Substitutions in a minibinder against ribonuclease VapC

The target is ribonuclease VapC from Alphaproteobacteria.

Target sequence: MTSVVFDASAVLALVRDEPGADKVAPHVGRAAISAVNLQEVVKELLLSGLDEPTTRELLDELRLDVRAHDVAAAYAAAALHAQTRQYGRGLGDRSCLALAMQLGVPALTADREWKKVRVKNLKLEHIR

Starting minibinder sequence: KKKKKKKLRKRVRKFKKKAREILDDESLSDDEADKKLKKLLKKYKKNDGNSRPFLIVYRVFEYRLAARR

Co-folded model of the target and the binder:
Amino acid sequence: MTSVVFDASAVLALVRDEPGADKVAPHVGRAAISAVNLQEVVKELLLSGLDEPTTRELLDELRLDVRAHDVAAAYAAAALHAQTRQYGRGLGDRSCLALAMQLGVPALTADREWKKVRVKNLKLEHIR
Amino acid sequence: KKKKKKKLRKRVRKFKKKAREILDDESLSDDEADKKLKKLLKKYKKNDGNSRPFLIVYRVFEYRLAARR
């Protein structure tokens, strides 16, 4: 049963042993992630020197519930723009938030810019 | 440069395989497995200036080992 949604920074903190990893670890096996955020994680692991089969095996160990970024997700993420535009950057951030709202669970992040996010029915949990 | 990257990827795959063998070895206590994983990591870090991929593999498998407890 999914208890949280990870953004890319939460997964990366875990696998790199960055500050906050201990707050991510209890959710392993119980977390969903948008495929958009997974793309960012995969990119970072490839840049670190892993090949794709190794990256895939390691991410499989985390038992992530990967959710496609379908049309409904695209509209939900786009609808967050006005409320989140001052926060920052990529499509991945809003995809993560939209998924968390859809599932009714908190989004876990290491990104402090998300502290400014104010959206009805959205719960954020900051790991550092 | 391509040859150096290919060689690194090969060593990371070998490290991953050996680490999984340690994790899957039911004759080892969790403490023994942890010690063997750390020793294996040290061996592979020693031979390469870029230790990041070995650390990533190690962290994921350490997490899996801890989850067994």

All structures and binding effects described here are computed, not measured.

Trial 1 makes the binder substitutions Arg13→Lys/Ile56→Arg/Val57→Ala/Arg59→Lys. Arg13, on helix 1, forms a salt bridge with target Asp51. On helix 3, Ile56 lies against target Val15 and Leu45, Val57 meets target Leu58, and Arg59 pairs with target Asp17. The variant is a far poorer predicted binder and is discarded. It has no reliable placement on the target, plausibly because arginine brings a charge into a nonpolar patch.

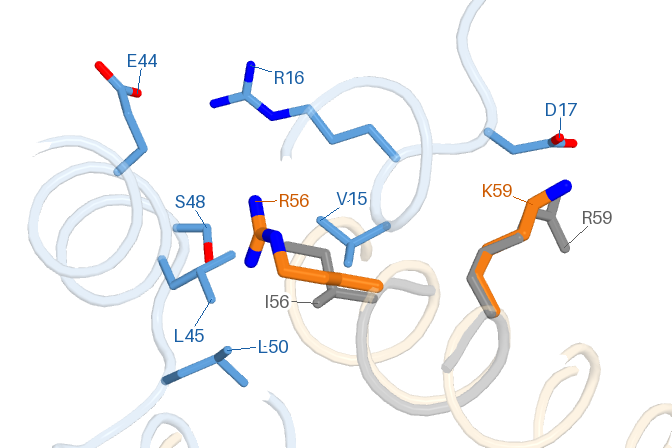
Ile56→Arg/Arg59→Lys is overlaid on the earlier pose near target Val15, Asp17 and Leu45, with old side chains gray, new ones orange and target residues blue. Throughout, dashed lines are the polar contacts of just the one model drawn; the text counts only contacts that most of the models share.

Trial 2 tries Val12→Gln/Arg13→Phe/Val57→Phe/Arg64→Trp. Val12 grazes target Gly49, Leu50 and Thr54, Val57 meets target Leu58, and the arginines pair with target Asp51 and Glu61. The set is expected to reduce affinity greatly and is dropped. The binding mode is uncertain, but exchanging two salt-bridging residues for bulky aromatics may suit this acidic surface poorly.

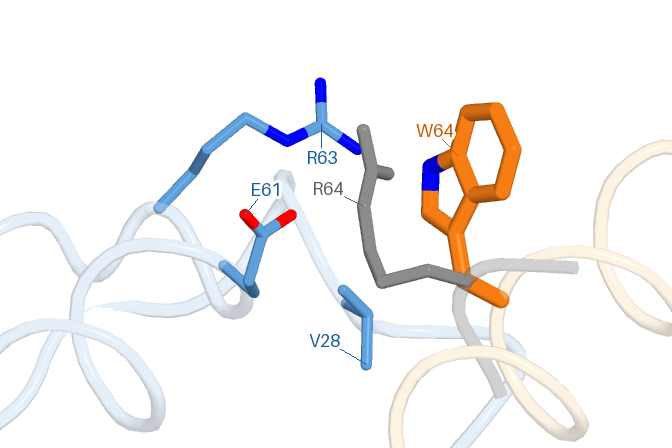
Arg64→Trp is shown with target Val28, Glu61 and Arg63.

Trial 3 introduces Lys16→Arg/Pro53→Leu/Val57→Tyr. Lys16 touches target Thr54 and pairs with target Glu57, Pro53 nestles against target Ser48, Gly49 and Leu50, and Val57 covers target Leu58. The modelled interaction gets much weaker, and no dependable arrangement emerges. Since arginine preserves the charge, crowding by leucine or tyrosine seems the likelier cause.

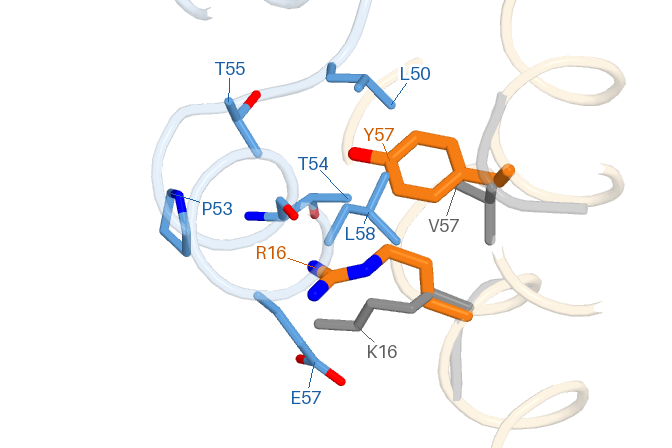
Val57→Tyr/Lys16→Arg is overlaid on the earlier pose beside target Thr54, Glu57 and Leu58.

Trial 4, again from the starting design, is Val12→Arg/Pro53→Ser/Phe61→Asn. Val12 and Pro53 face the target loop around Gly49, while Phe61 rests on target Leu58 and Glu61. This is predicted to be strongly deleterious. The new contacts cannot be assigned, though replacing three nonpolar residues with polar ones probably sacrifices hydrophobic burial.

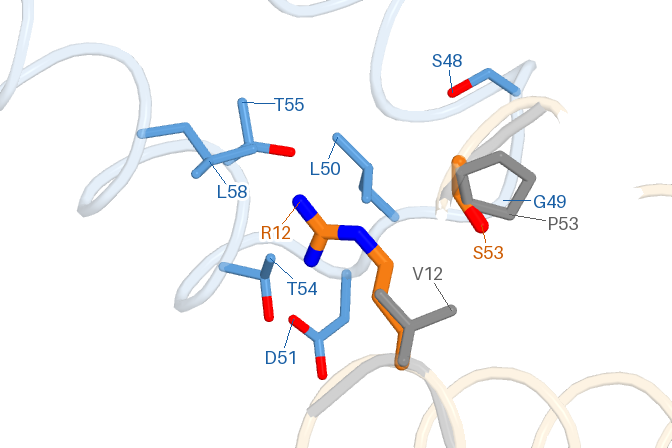
Val12→Arg/Pro53→Ser is overlaid on the earlier pose near target Ser48, Gly49 and Leu50.

Trial 5 combines Pro53→His/Val60→Lys/Phe61→Asn/Tyr63→Asn. Pro53 meets the same loop, and Val60 and Phe61 together cover target Val15, Leu58 and Glu61. Tyr63 lies on target Ala25 and Val28, hydrogen bonding to the alanine's backbone. The variant is expected to be a much weaker binder, with an unresolved position on the target. Helix 3 has likely lost too much of its hydrophobic face.

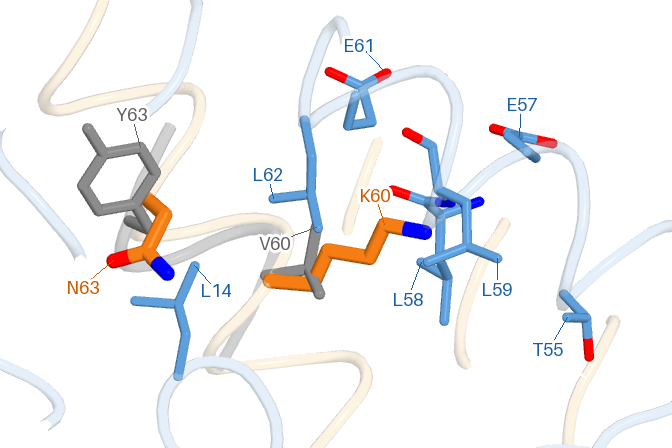
Tyr63→Asn/Val60→Lys is overlaid on the earlier pose with target Leu14, Leu58, Glu61 and Leu62.

Trial 6 tests Arg13→Tyr/Leu55→Val/Val57→Met. Arg13 pairs with target Asp51, Leu55 brushes target Val15, and Val57 contacts target Leu58. The modelled interaction becomes far weaker. There is no trustworthy structure to explain why, but tyrosine cannot keep the salt bridge, and methionine may be too long for the valine's space.

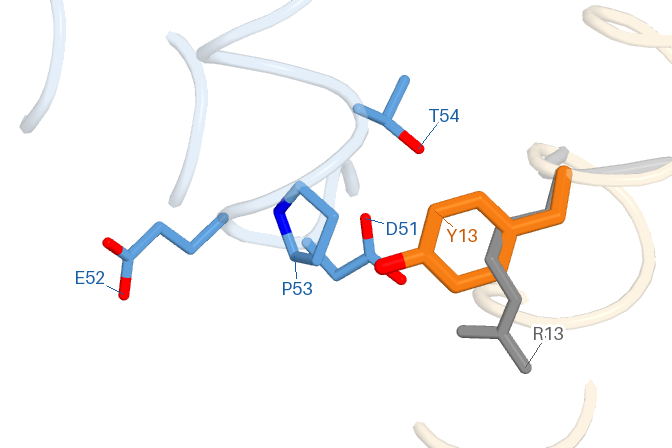
Arg13→Tyr is overlaid on the earlier pose near target Asp51 and Thr54.

Trial 7 applies Leu8→Lys/Arg52→Pro/Pro53→Leu/Val57→Leu. Leu8 skims target Gly49, Arg52 and Pro53 both lean on target Ser48, and Val57 meets target Leu58. The result is a much poorer predicted binder with no settled placement, so the starting sequence remains the working design. Moving the proline may distort the beginning of helix 3, and the two leucines may not fit.

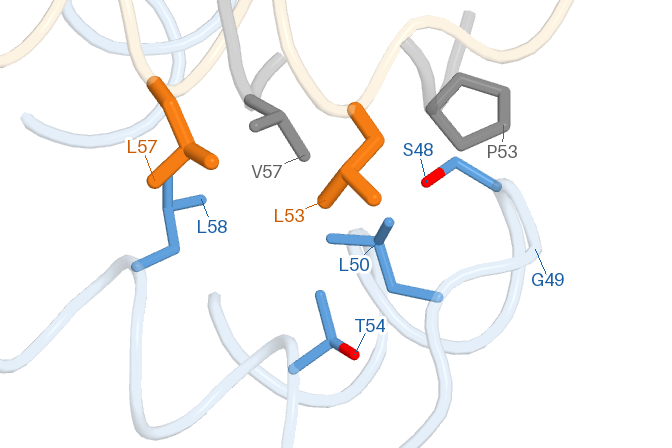
Pro53→Leu/Val57→Leu is shown with target Ser48, Leu50 and Leu58.

Trial 8 makes Arg20→Lys/Arg59→Asn/Tyr63→Phe. Arg20 bridges target Glu57 and Glu61, Arg59 pairs with target Asp17, and Tyr63 hydrogen bonds to the backbone of target Ala25. The set is expected to enhance affinity, and the variant becomes the working design. Lys20 keeps both salt bridges, and Phe63 still covers target Ala25 and Val28 without the hydrogen bond. Asn59 gives up the ion pair but lies against target Val15 and hydrogen bonds to its backbone. A short side chain is less costly to immobilize than arginine, which may contribute.

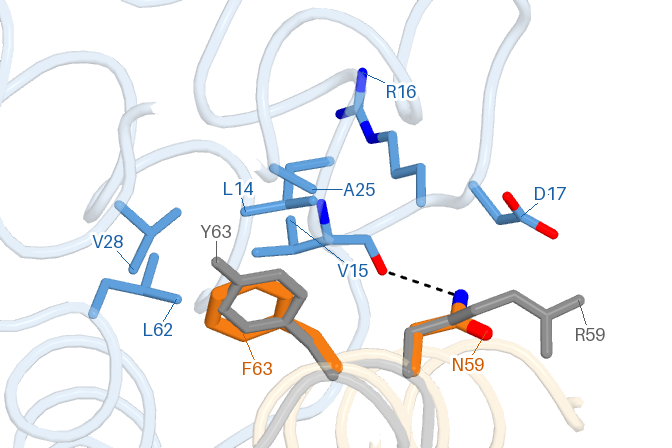
Tyr63→Phe/Arg59→Asn is shown with target Val15, Asp17, Ala25 and Val28.

Trial 9 tries Arg9→Lys/Lys14→Glu/Leu55→Asn. Arg9 rests against target Asp51, Lys14 has no lasting target contact, and Leu55 brushes target Val15. The combination is predicted to be neutral and is not kept. Lys9 and Asn55 make only glancing contacts and Glu14 none that persists, suggesting that these peripheral positions are tolerant.

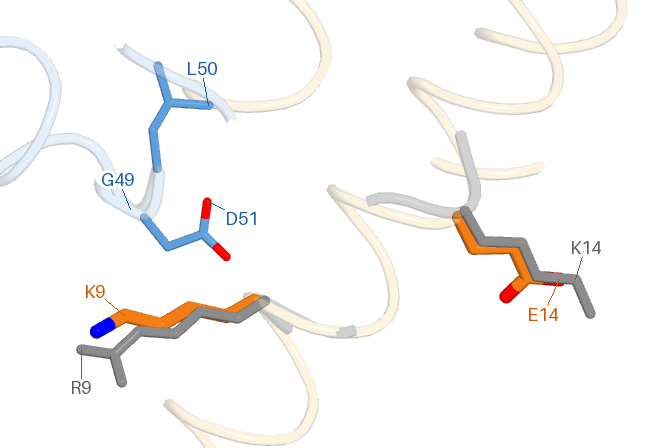
Arg9→Lys/Lys14→Glu is shown with target Gly49, Leu50 and Asp51.

Trial 10 introduces Arg52→His/Pro53→Gln/Leu55→Tyr, where the first two residues contact target Ser48 and the third skims target Val15. The modelled interaction gets much weaker, and the working design stands. Gln53 hydrogen bonds to the backbone of target Ser48, and Tyr55 to target Asp17. However, His52 hardly reaches the target, and Lys20 loses its bridge to target Glu57. The added hydrogen bonds apparently cannot offset these losses or replace proline's rigidity.

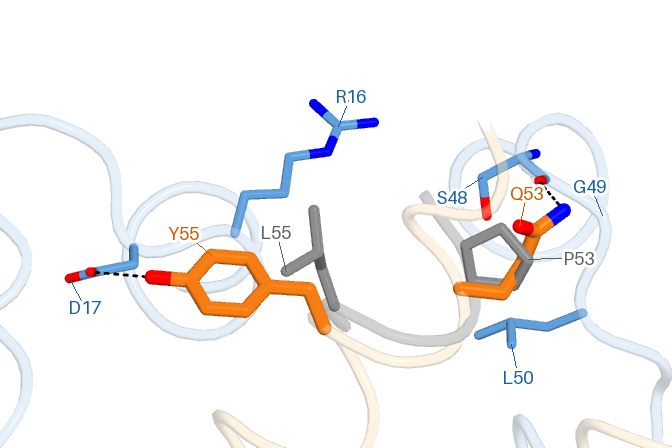
Pro53→Gln/Leu55→Tyr is shown with target Asp17, Ser48, Gly49 and Leu50.

Trial 11 tests Arg9→Lys/Asp30→Phe/Arg52→Glu. Arg9 touches target Asp51, Asp30 lies off the interface on helix 2, and Arg52 leans on target Ser48. This is a better predicted binder, and all three substitutions carry forward. Glu52 keeps the serine contact and adds a salt bridge with target Arg16, while Lys9 only grazes the target and Phe30 stays clear. Reversing the charge near a target arginine is the likeliest explanation, although it is not tested alone.

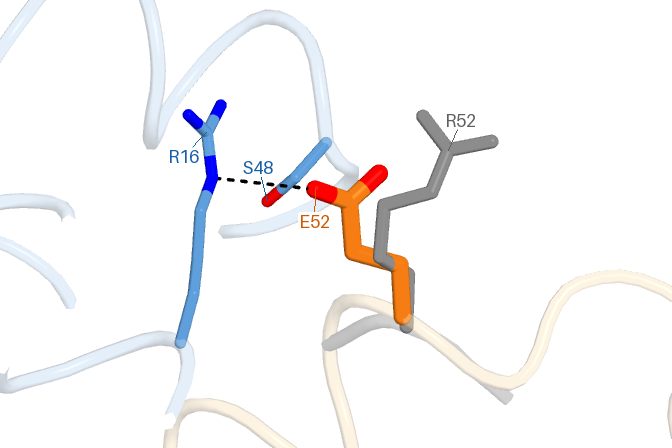
Arg52→Glu is shown with target Arg16 and Ser48.

Trial 12 applies Val12→Ala/Leu55→Asn/Arg64→Ala. Val12 lightly touches target Gly49 and Leu50, Leu55 brushes target Val15, and Arg64 pairs with target Glu61. The set is predicted to be beneficial and joins the working design. All three new residues make only faint contact. Binder Arg68 takes over the bridge to target Glu61, and Leu8 settles on target Gly49, but Lys20 loses both salt bridges and Asn50 its hydrogen bond to target Ser48. Smaller side chains may let the helices seat differently, but the contacts do not clearly explain the gain.

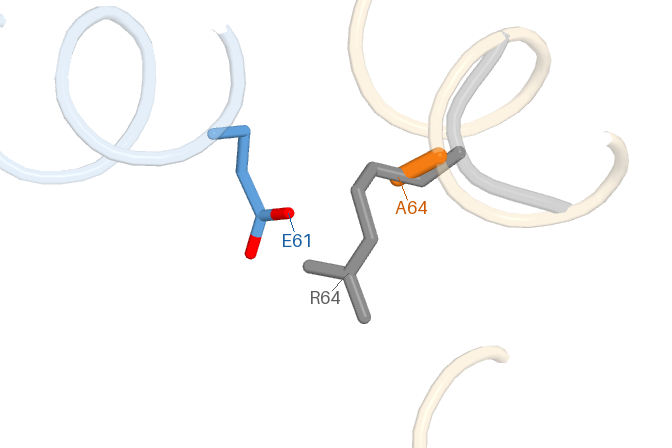
Arg64→Ala is shown with target Glu61.

Trial 13 makes Leu8→Phe/Ile56→Thr/Ala64→Arg. Leu8 contacts target Gly49, Ile56 lies against target Val15 and Leu45, and Ala64 skims target Glu61. These are expected to reduce affinity sharply and are rejected. Phe8 keeps its contact, Arg64 reclaims target Glu61 from binder Arg68, and Asn50 regains its hydrogen bond. Thr56 touches target Val15 and Leu50 but no longer Leu45. A smaller, polar residue probably fills this hydrophobic site badly, and restoring Arg64 may add to the cost.

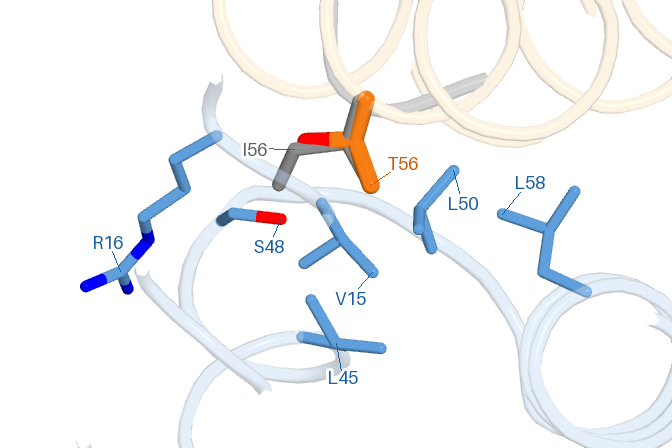
Ile56→Thr is shown with target Val15, Leu45 and Leu50.

Trial 14 combines Lys20→Arg/Glu52→Val/Pro53→Val. Lys20 now just reaches target Glu57 and Glu61, Glu52 pairs with target Arg16, and Pro53 meets target Ser48, Gly49 and Leu50. The variant is expected to be a weaker binder and is set aside. Arg20 bridges both glutamates and Val53 preserves the proline's contacts, but Val52 forms no salt bridge and Leu8 slips off target Gly49. Losing the ion pair, the rigid proline or both seems to outweigh the new bridges.

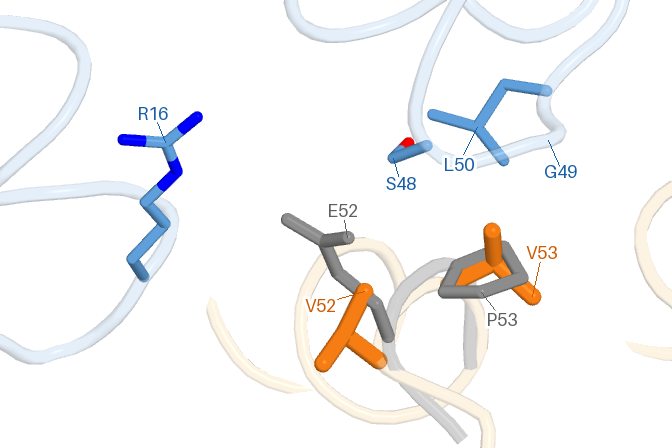
Pro53→Val/Glu52→Val is shown with target Arg16, Ser48, Gly49 and Leu50.

Trial 15 tries Lys16→Ala/Asp34→Ser/Phe63→Tyr/Ala66→Glu. Lys16 engages target Thr54 and Glu57, Phe63 covers target Ala25 and Val28, and the other two lack stable target contacts. Predicted affinity is essentially unchanged, so the working design stays. Tyr63 lies on target Leu14 and Ala25 and hydrogen bonds to target Asp17, and Lys20 pairs again with target Glu61. Ala16 cannot bridge to target Glu57, so gains and losses may cancel.

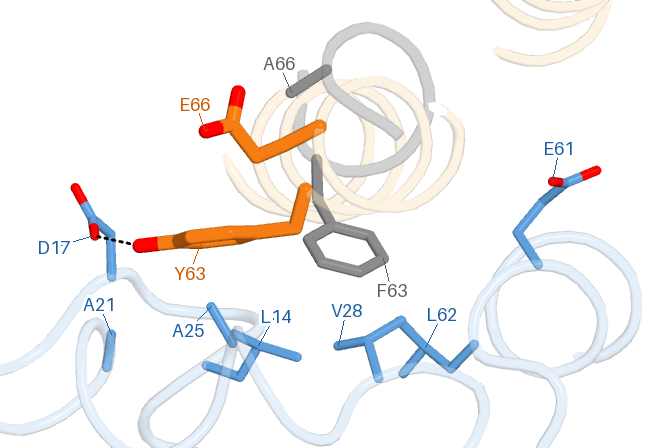
Phe63→Tyr/Ala66→Glu is shown with target Leu14, Asp17, Ala25 and Val28.

Trial 16 introduces Lys20→Val/Asn50→Ser/Glu52→Tyr. Lys20 sits loosely by target Glu57 and Glu61, the loop residue Asn50 grazes target Ser48, and Glu52 engages target Arg16 and Ser48. The set is predicted to be highly deleterious and is dropped. Neither Ser50 nor Tyr52 holds on to the target, and Val20 only skims it. As in trial 14, the decline accompanies removal of Glu52, supporting a role for its salt bridge.

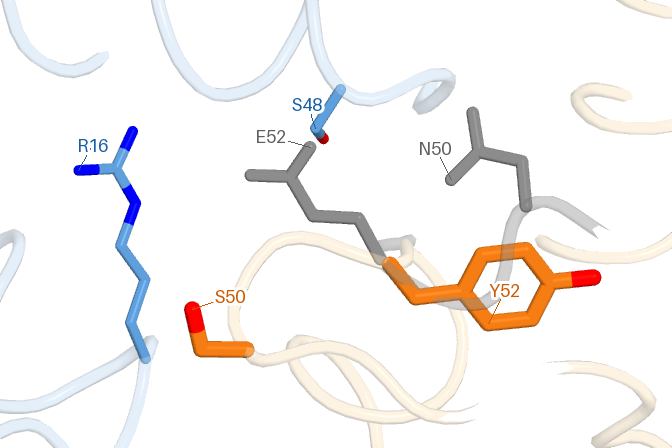
Glu52→Tyr/Asn50→Ser is shown with target Arg16 and Ser48.

Trial 17 tests Lys14→Glu/Phe15→Met/Glu62→Lys/Phe63→Tyr. Of these, only Phe63 consistently touches the target, at Ala25 and Val28. The modelled interaction gets stronger, and this becomes the working design. Lys62 forms a salt bridge with target Asp17, while Tyr63 hydrogen bonds to the same aspartate and rests on target Leu14 and Ala25. Glu14 and Met15 stay off the interface, although binder Lys9, Lys16 and Lys20 gain contacts and a few others fade. Tyr63 brought no net gain in trial 15, so the benefit may come from placing a complementary charge beside it.

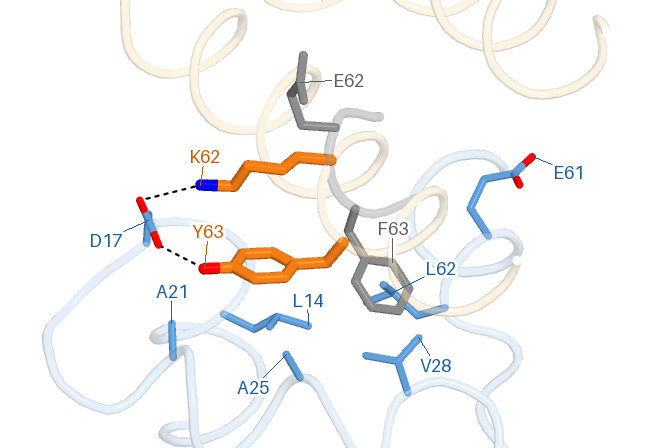
Phe63→Tyr/Glu62→Lys is shown with target Leu14, Asp17 and Ala25.

Trial 18 applies Leu8→Val/Asp24→Tyr/Lys39→Ala. Leu8 brushes target Ser48 and Gly49, while Asp24 and Lys39 make no regular target contact. The variant is a comparable predicted binder and is not adopted. Tyr24 lies against target Glu61 and hydrogen bonds to it, but Lys20 loses its bridge to that residue. One partner seems simply to replace another.

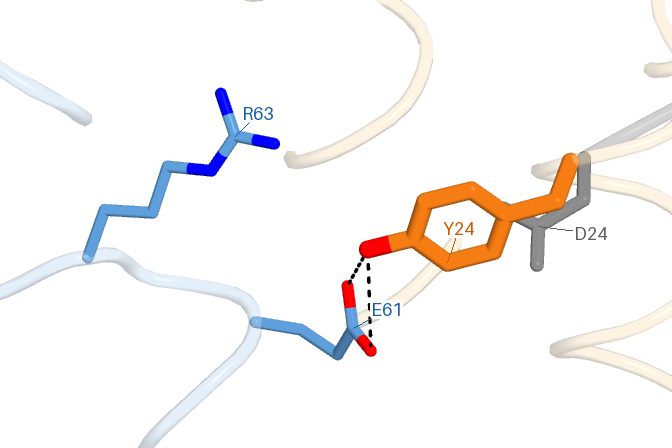
Asp24→Tyr is shown with target Glu61 and Arg63.

Trial 19 makes Lys18→Glu/Asp24→Tyr/Asp34→Ser, all at positions without persistent target contacts. The set is predicted to be neutral, leaving the working design in place. Tyr24 again takes target Glu61 from binder Lys20, and Lys16 loses touch with target Leu58. Seeing the same exchange alongside different substitutions suggests that it is a roughly even trade.

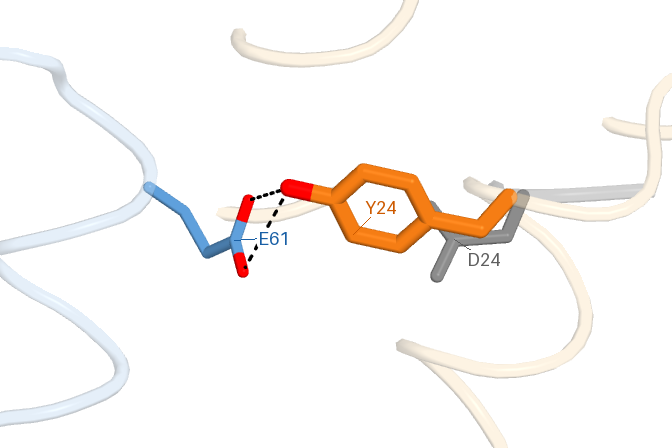
Asp24→Tyr is shown with target Glu61.

The best design overall comes from trial 17 and accumulates the substitutions of trials 8, 11, 12 and 17, with position 63 back at tyrosine. It is expected to be a far stronger binder than the start, and its interface is modelled with confidence.

Final sequence: KKKKKKKLKKRAREMKKKAKEILDDESLSFDEADKKLKKLLKKYKKNDGNSEPFNIVYNVFKYALAARR

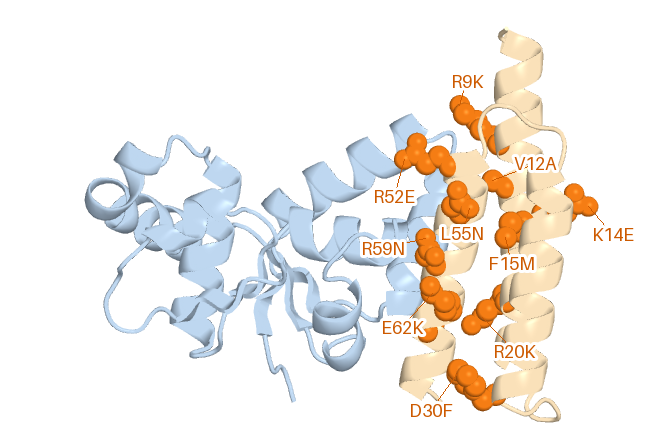
The whole final complex is shown with the target pale blue, the binder pale orange and side chains that differ from the start as orange spheres.

Against this target, the predictions favor a closely fitted hydrophobic face on helix 3. Binder Pro53 meets target Ser48 and Leu50, Ile56 covers target Val15 and Leu45, and Val57, Val60 and Phe61 gather around target Leu58. Every variant altering one of these five positions is a poorer predicted binder, although each carries other substitutions too. The safest reading is to keep proline at 53, branched nonpolar residues of the present sizes at 56, 57 and 60, and an aromatic ring at 61.

Around that core, the predictions favor complementary polar groups: an acid at binder position 52 for target Arg16, a short amide at 59 for the backbone of target Val15, and lysine at 62 with tyrosine at 63 for target Asp17. Basic residues at binder positions 13, 16, 20 and 68 match target Asp51, Glu57 and Glu61, while alanine suffices at 12 and 64. The changes to avoid are added charge, polarity or bulk in the core and removal of the acid at 52. A new hydrogen bond offers little predicted benefit if it costs a core residue or displaces an existing salt bridge.